Reading a minibinder interface on a PadR-like regulator

The surface our binder covers belongs to a PadR-like family transcriptional regulator from Halobacteria. It includes a helix bearing R18, T19 and R20, a loop presenting Y48, D49 and Y50, and a greasy helical patch at L126, P127 and I130. It also takes in an acid-rich stretch of strands and loop from L77 to Y86, and the tail ending at R147.

Here is the target: MLPLALLYAHEEHQIDGRTRFQKLIFLMQMEGNLENLTPTDTYRFEPYDYGPFSSRLYDDLDAHIERGLIDDSKEKLDEEDDIVKYKYQLKPEGRDFVGEKISDGDIERIVQEAERIVREYGDIRLPDLIDIVYSKYPDYAENSVLR

And here is the starting design, a helical minibinder of 94 residues: NRRERRRVRRLLRRLRRVVAELLRRFAAHPDRVERRDLELLAELDEILAEFFDLSRGSTDPDVQERIDVIFDNFMGHEASLTIEKKVAEIRANQ

Every structure we discuss is a model, and every effect on binding comes from a calculation on the interface rather than from an experiment. At each step we make one or more replacements in the best design so far, which we call the reference, and compare the two.

Step 1. We begin with A88D, which performs on a par with the starting design in silico. This alanine in the binder's fourth helix only grazes the target's N143, and aspartate finds no lasting partner. We keep alanine.

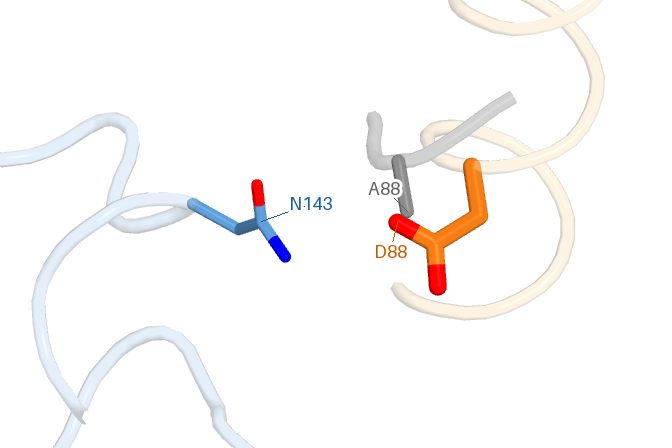
A88D beside target N143, with the old side chain in gray, the new one in orange and the target in blue. The close-ups each come from a single predicted structure, whose polar contacts are dashed; a bond that most other predictions lack is treated as absent in the text.

Step 2. N73D, in the third helix, ties with the reference. A hydrogen bond to the backbone of target V84 gives way to a salt bridge with target R18. One polar contact seems to pay for the other, and asparagine stays.

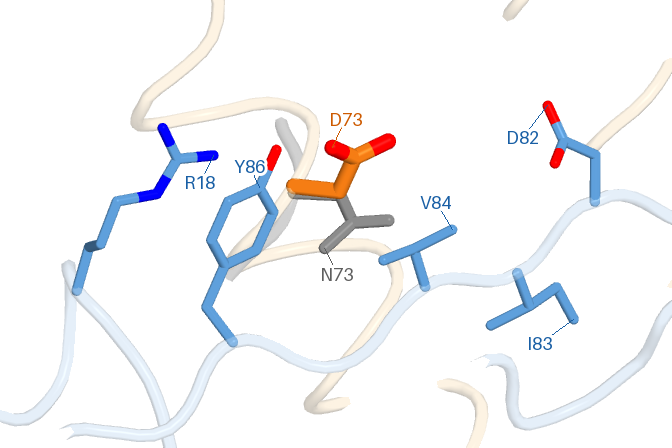
N73D with target R18, V84 and Y86.

Step 3. With H77E, the computed result is essentially unchanged. Histidine and glutamate in this binder loop both merely brush target R18, so the added negative charge forms no steady salt bridge. The reference stands.

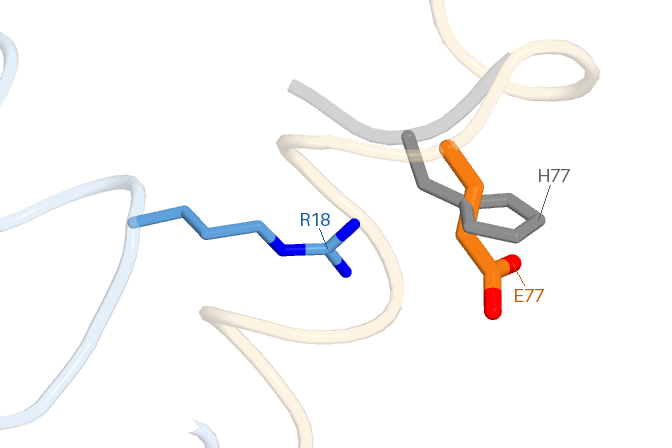
H77E near target R18.

Step 4. Together, E65D and R66G underperform in silico, and we drop them. In the third helix, the shorter aspartate keeps the salt bridge to target K85 but no longer rests against L77. Glycine gives up both packing and a salt bridge with target D78, and it generally destabilizes helices. Either replacement could be responsible.

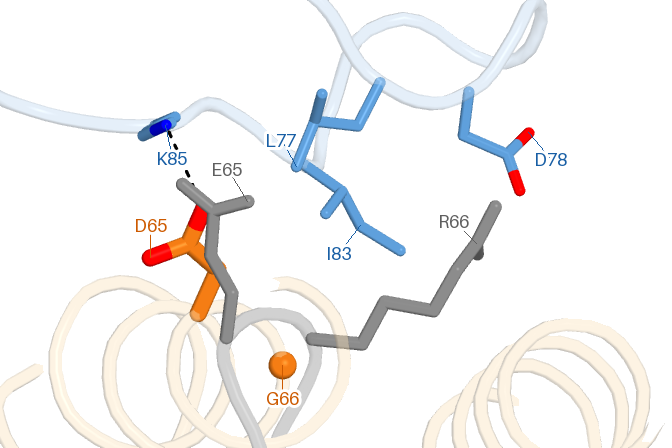
E65D and R66G with target L77, D78 and K85.

Step 5. The pair A49N and E84Q outperforms the reference in silico. Alanine in the second helix has no steady partner, whereas asparagine reaches the target's tail, hydrogen-bonding to the backbone of V145 and R147 and lying against L146 and R147. In the fourth helix, glutamine stays against target Y48 and Y50 while removing a negative charge beside target D49, which now pairs with binder R91. Both the new bonds and the relieved repulsion plausibly help, and we carry both replacements forward.

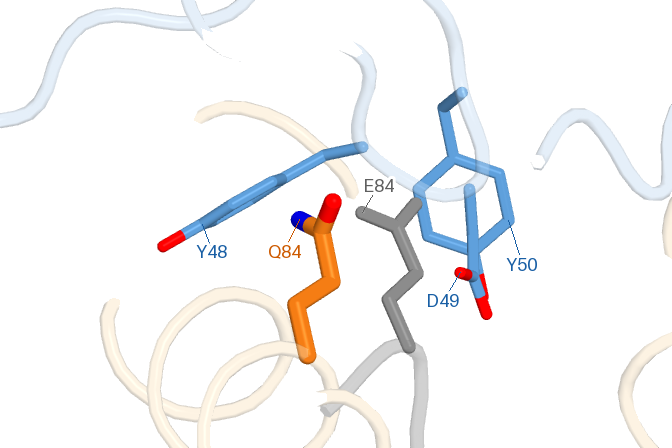
E84Q with target Y48, D49 and Y50.

Step 6. Next is N49Y, which underperforms the new reference. Tyrosine still touches target L146 and bonds to the backbone of R147, but the bond to target V145 disappears. A compact amide, able to donate and accept hydrogen bonds, probably fits this backbone better, and we retain it.

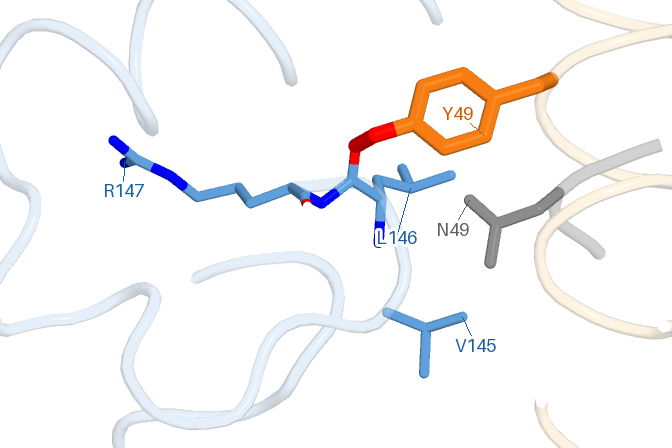
N49Y with target V145, L146 and R147.

Step 7. Combining D68M and V69Y makes no appreciable difference in silico. In the third helix, methionine trades a salt bridge with target R125 for packing against D16, G17 and R20. Tyrosine leaves target I83 and reaches Y86 and K87. The binder shifts its position and its R9 loses salt bridges, so gains and losses may cancel. Neither replacement is kept.

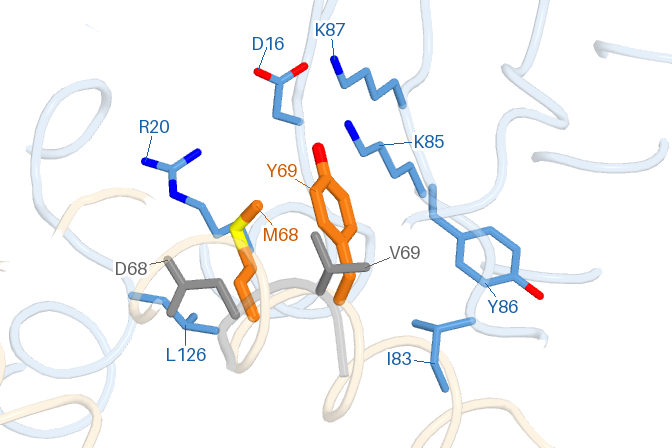
D68M and V69Y with target D16, R20, I83, Y86 and K87.

Step 8. D72N outperforms in silico and enters the reference. This third-helix aspartate hydrogen-bonds to target T19 and to the backbone of R18 and T19. Asparagine bonds to the backbone of target R20, holds T19 through its own backbone, and adds packing against target L126. Nearby, binder D68 gains a salt bridge with target R20. A neutral amide may be cheaper to tuck away from water than a charged carboxylate.

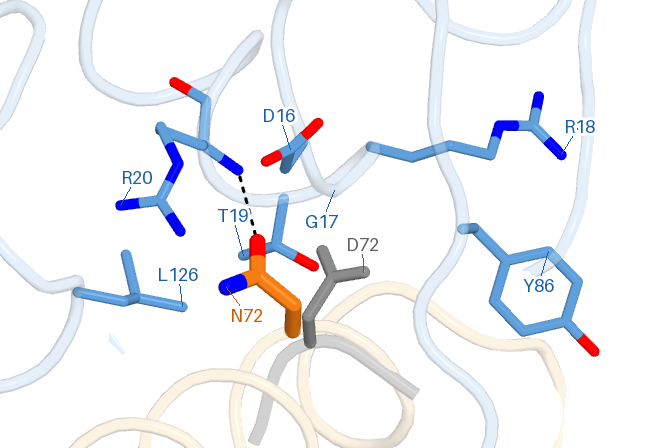
D72N with target G17, R18, T19, R20 and L126.

Step 9. One residue earlier, F71L outperforms the reference by a wide margin in silico, and we adopt it. Phenylalanine lies against target L126 and P127; leucine touches only P127, while binder I70 regains contact with target I83. The smaller side chain may let the helix settle more comfortably, but the contacts alone do not explain so large a gain.

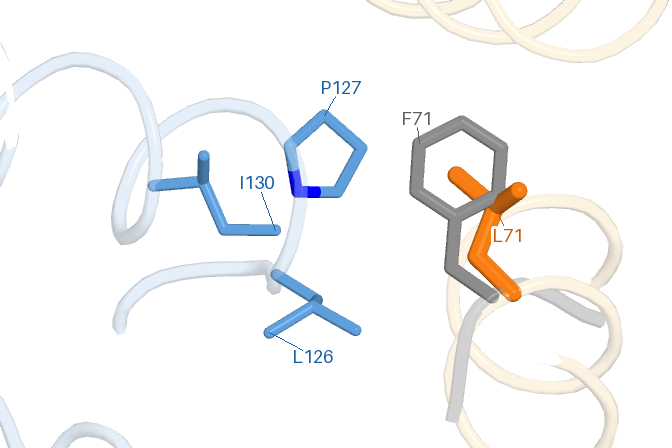
F71L with target L126, P127 and I130.

Step 10. Now N72D, which underperforms in silico. Aspartate keeps the packing against target G17 and L126 and even adds bonds to the backbone of R18 and T19, yet binder D68 switches from target R20 to R125. Extra hydrogen bonds apparently do not repay the cost of the charge, so asparagine remains.

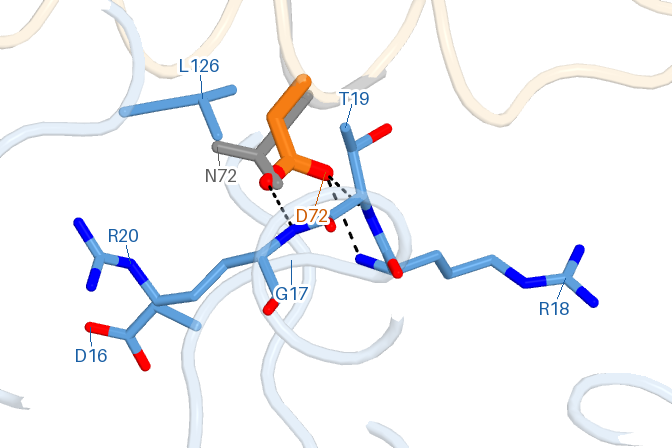
N72D with target G17, R18, T19, R20 and L126.

Step 11. D45R reverses a charge in the second helix and comes out level with the reference. Both side chains lean on target V145, a nonpolar contact that seems indifferent to the sign of the charge. We stay with aspartate.

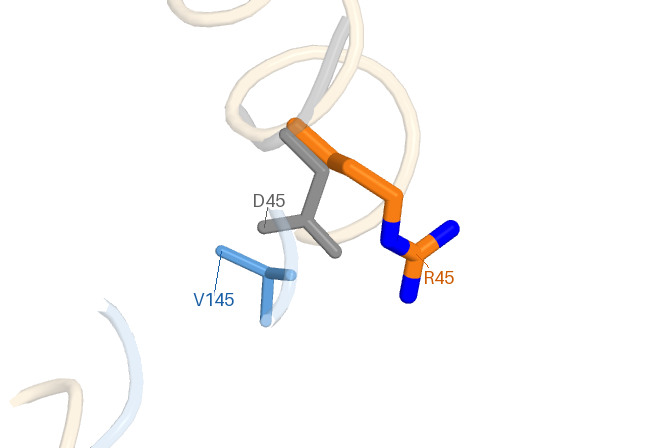
D45R beside target V145.

Step 12. When we make M75L, the design underperforms in silico. From the third helix, methionine spans target T19, Y50 and I130. Leucine keeps the first two but misses I130, presumably because it is shorter and branched. Methionine keeps its place.

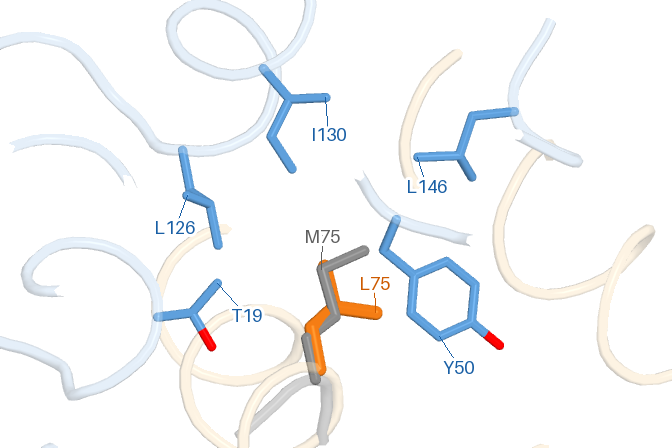
M75L with target T19, Y50 and I130.

Step 13. I67M with F74V underperforms severely in silico, and both are discarded. In the third helix, isoleucine only skims target P127, and methionine makes no lasting contact. Phenylalanine rests against target Y50, which valine does not reach. Losing that aromatic packing is the likelier cause, although the two replacements are not tested separately.

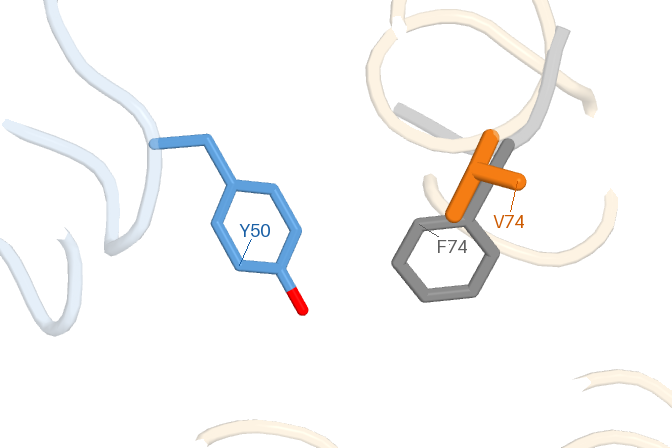
F74V beside target Y50.

Step 14. In the fourth helix, V87R outperforms the reference in silico. Valine hardly reaches target D49, whereas arginine forms a salt bridge with it and also lies against target V145. Giving that carboxylate a polar partner probably accounts for the gain, and arginine goes forward.

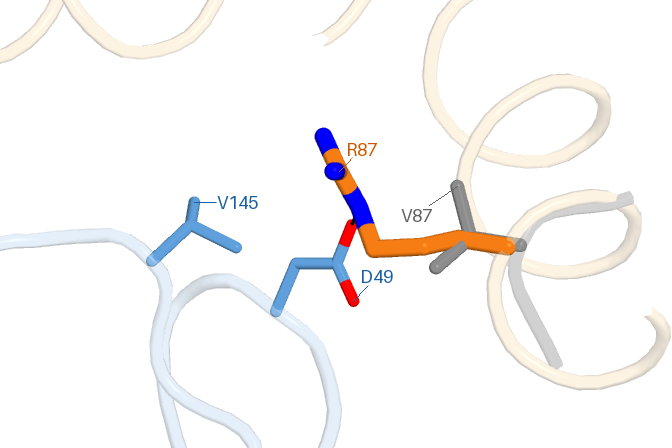
V87R with target D49 and V145.

Step 15. E65R leaves the prediction about where it is. The salt bridge to target K85 disappears while packing against target L77 persists, suggesting that this charge pair contributes little. The reference keeps glutamate.

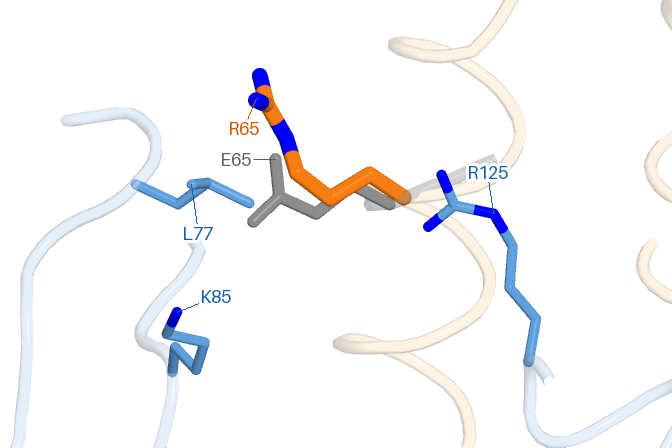
E65R with target L77, K85 and R125.

Step 16. The design with F52H and S80M underperforms in silico. In the second helix, histidine hydrogen-bonds to target D131 and the backbone of P127, but loses phenylalanine's contact with I130. In the fourth, methionine presses on target Y50, which serine only grazes, and binder F74 loses that same tyrosine. Polarity on a greasy patch or competition for target Y50 could be to blame, and we keep neither replacement.

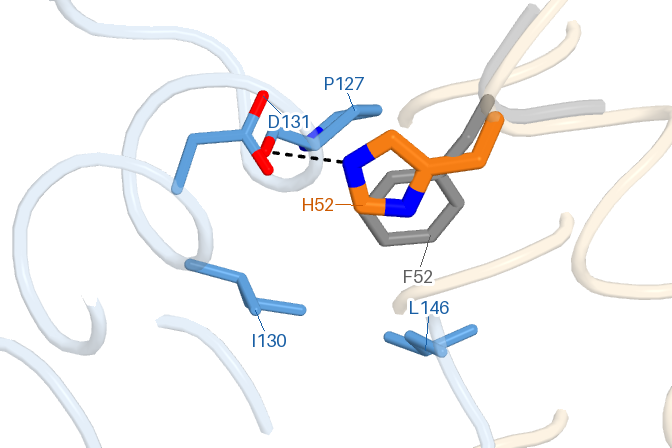
F52H with target P127, I130, D131 and L146.

Step 17. R87N roughly matches the reference. Asparagine replaces the salt bridge to target D49 with a hydrogen bond and lets go of target V145. A neutral polar partner thus appears sufficient, though with nothing gained we retain arginine.

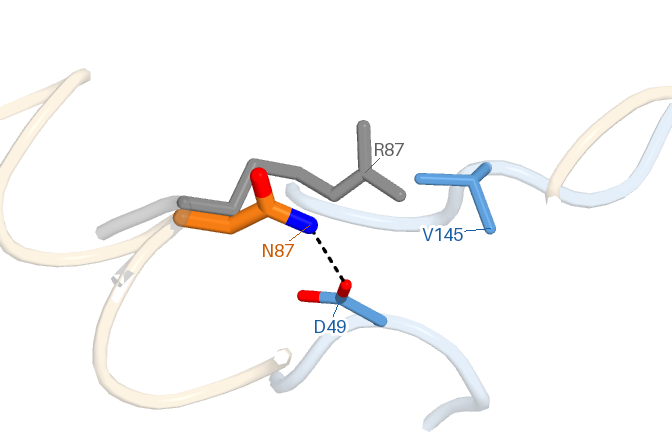
R87N with target D49 and V145.

Step 18. N72W underperforms in silico. Tryptophan spreads across target T19, R20, K23, L126 and L129 but forfeits the hydrogen bond to the R20 backbone, and binder D68 loses its salt bridge to that residue. The site seems to prefer a small neutral amide to bulk, so asparagine stays.

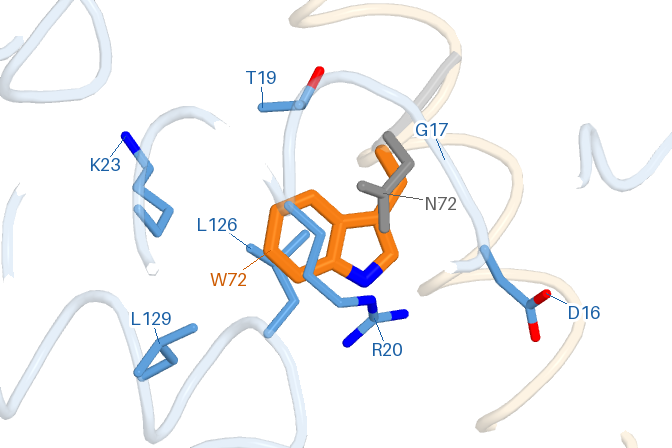
N72W with target T19, R20, K23, L126 and L129.

The best design overall is the reference from step 14, which carries A49N, F71L, D72N, E84Q and V87R and far outperforms the start in silico.

Its sequence is: NRRERRRVRRLLRRLRRVVAELLRRFAAHPDRVERRDLELLAELDEILNEFFDLSRGSTDPDVQERIDVILNNFMGHEASLTIQKKRAEIRANQ

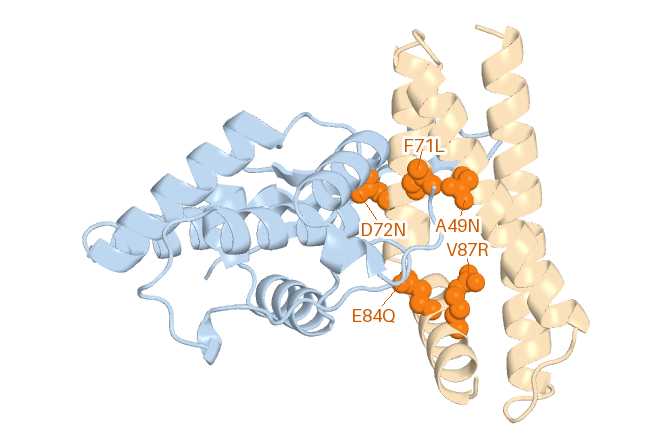
The final complex, with the target in pale blue, the binder in pale orange and the side chains that differ from the start as orange spheres.

So what does this target want from a binder? The predictions favor a third helix with leucine at 71 against target P127, a small neutral amide at 72 for the backbone around target T19 and R20, and a long, flexible methionine at 75 reaching target I130. They also support phenylalanines at binder positions 52 and 74 and keeping the binder's E65 and R66, though that evidence comes from paired replacements.

Around this center, they favor asparagine at binder position 49 for the target's tail, and a hydrogen-bond donor, charged or neutral, at 87 for target D49. Glutamine at binder position 84 plausibly suits the same acidic loop, but is never tested alone. What they disfavor in the binder is negative charge or bulk at 72, a large ring at 49 or 71, and shorter or more polar side chains that give up packing against target Y50 and I130.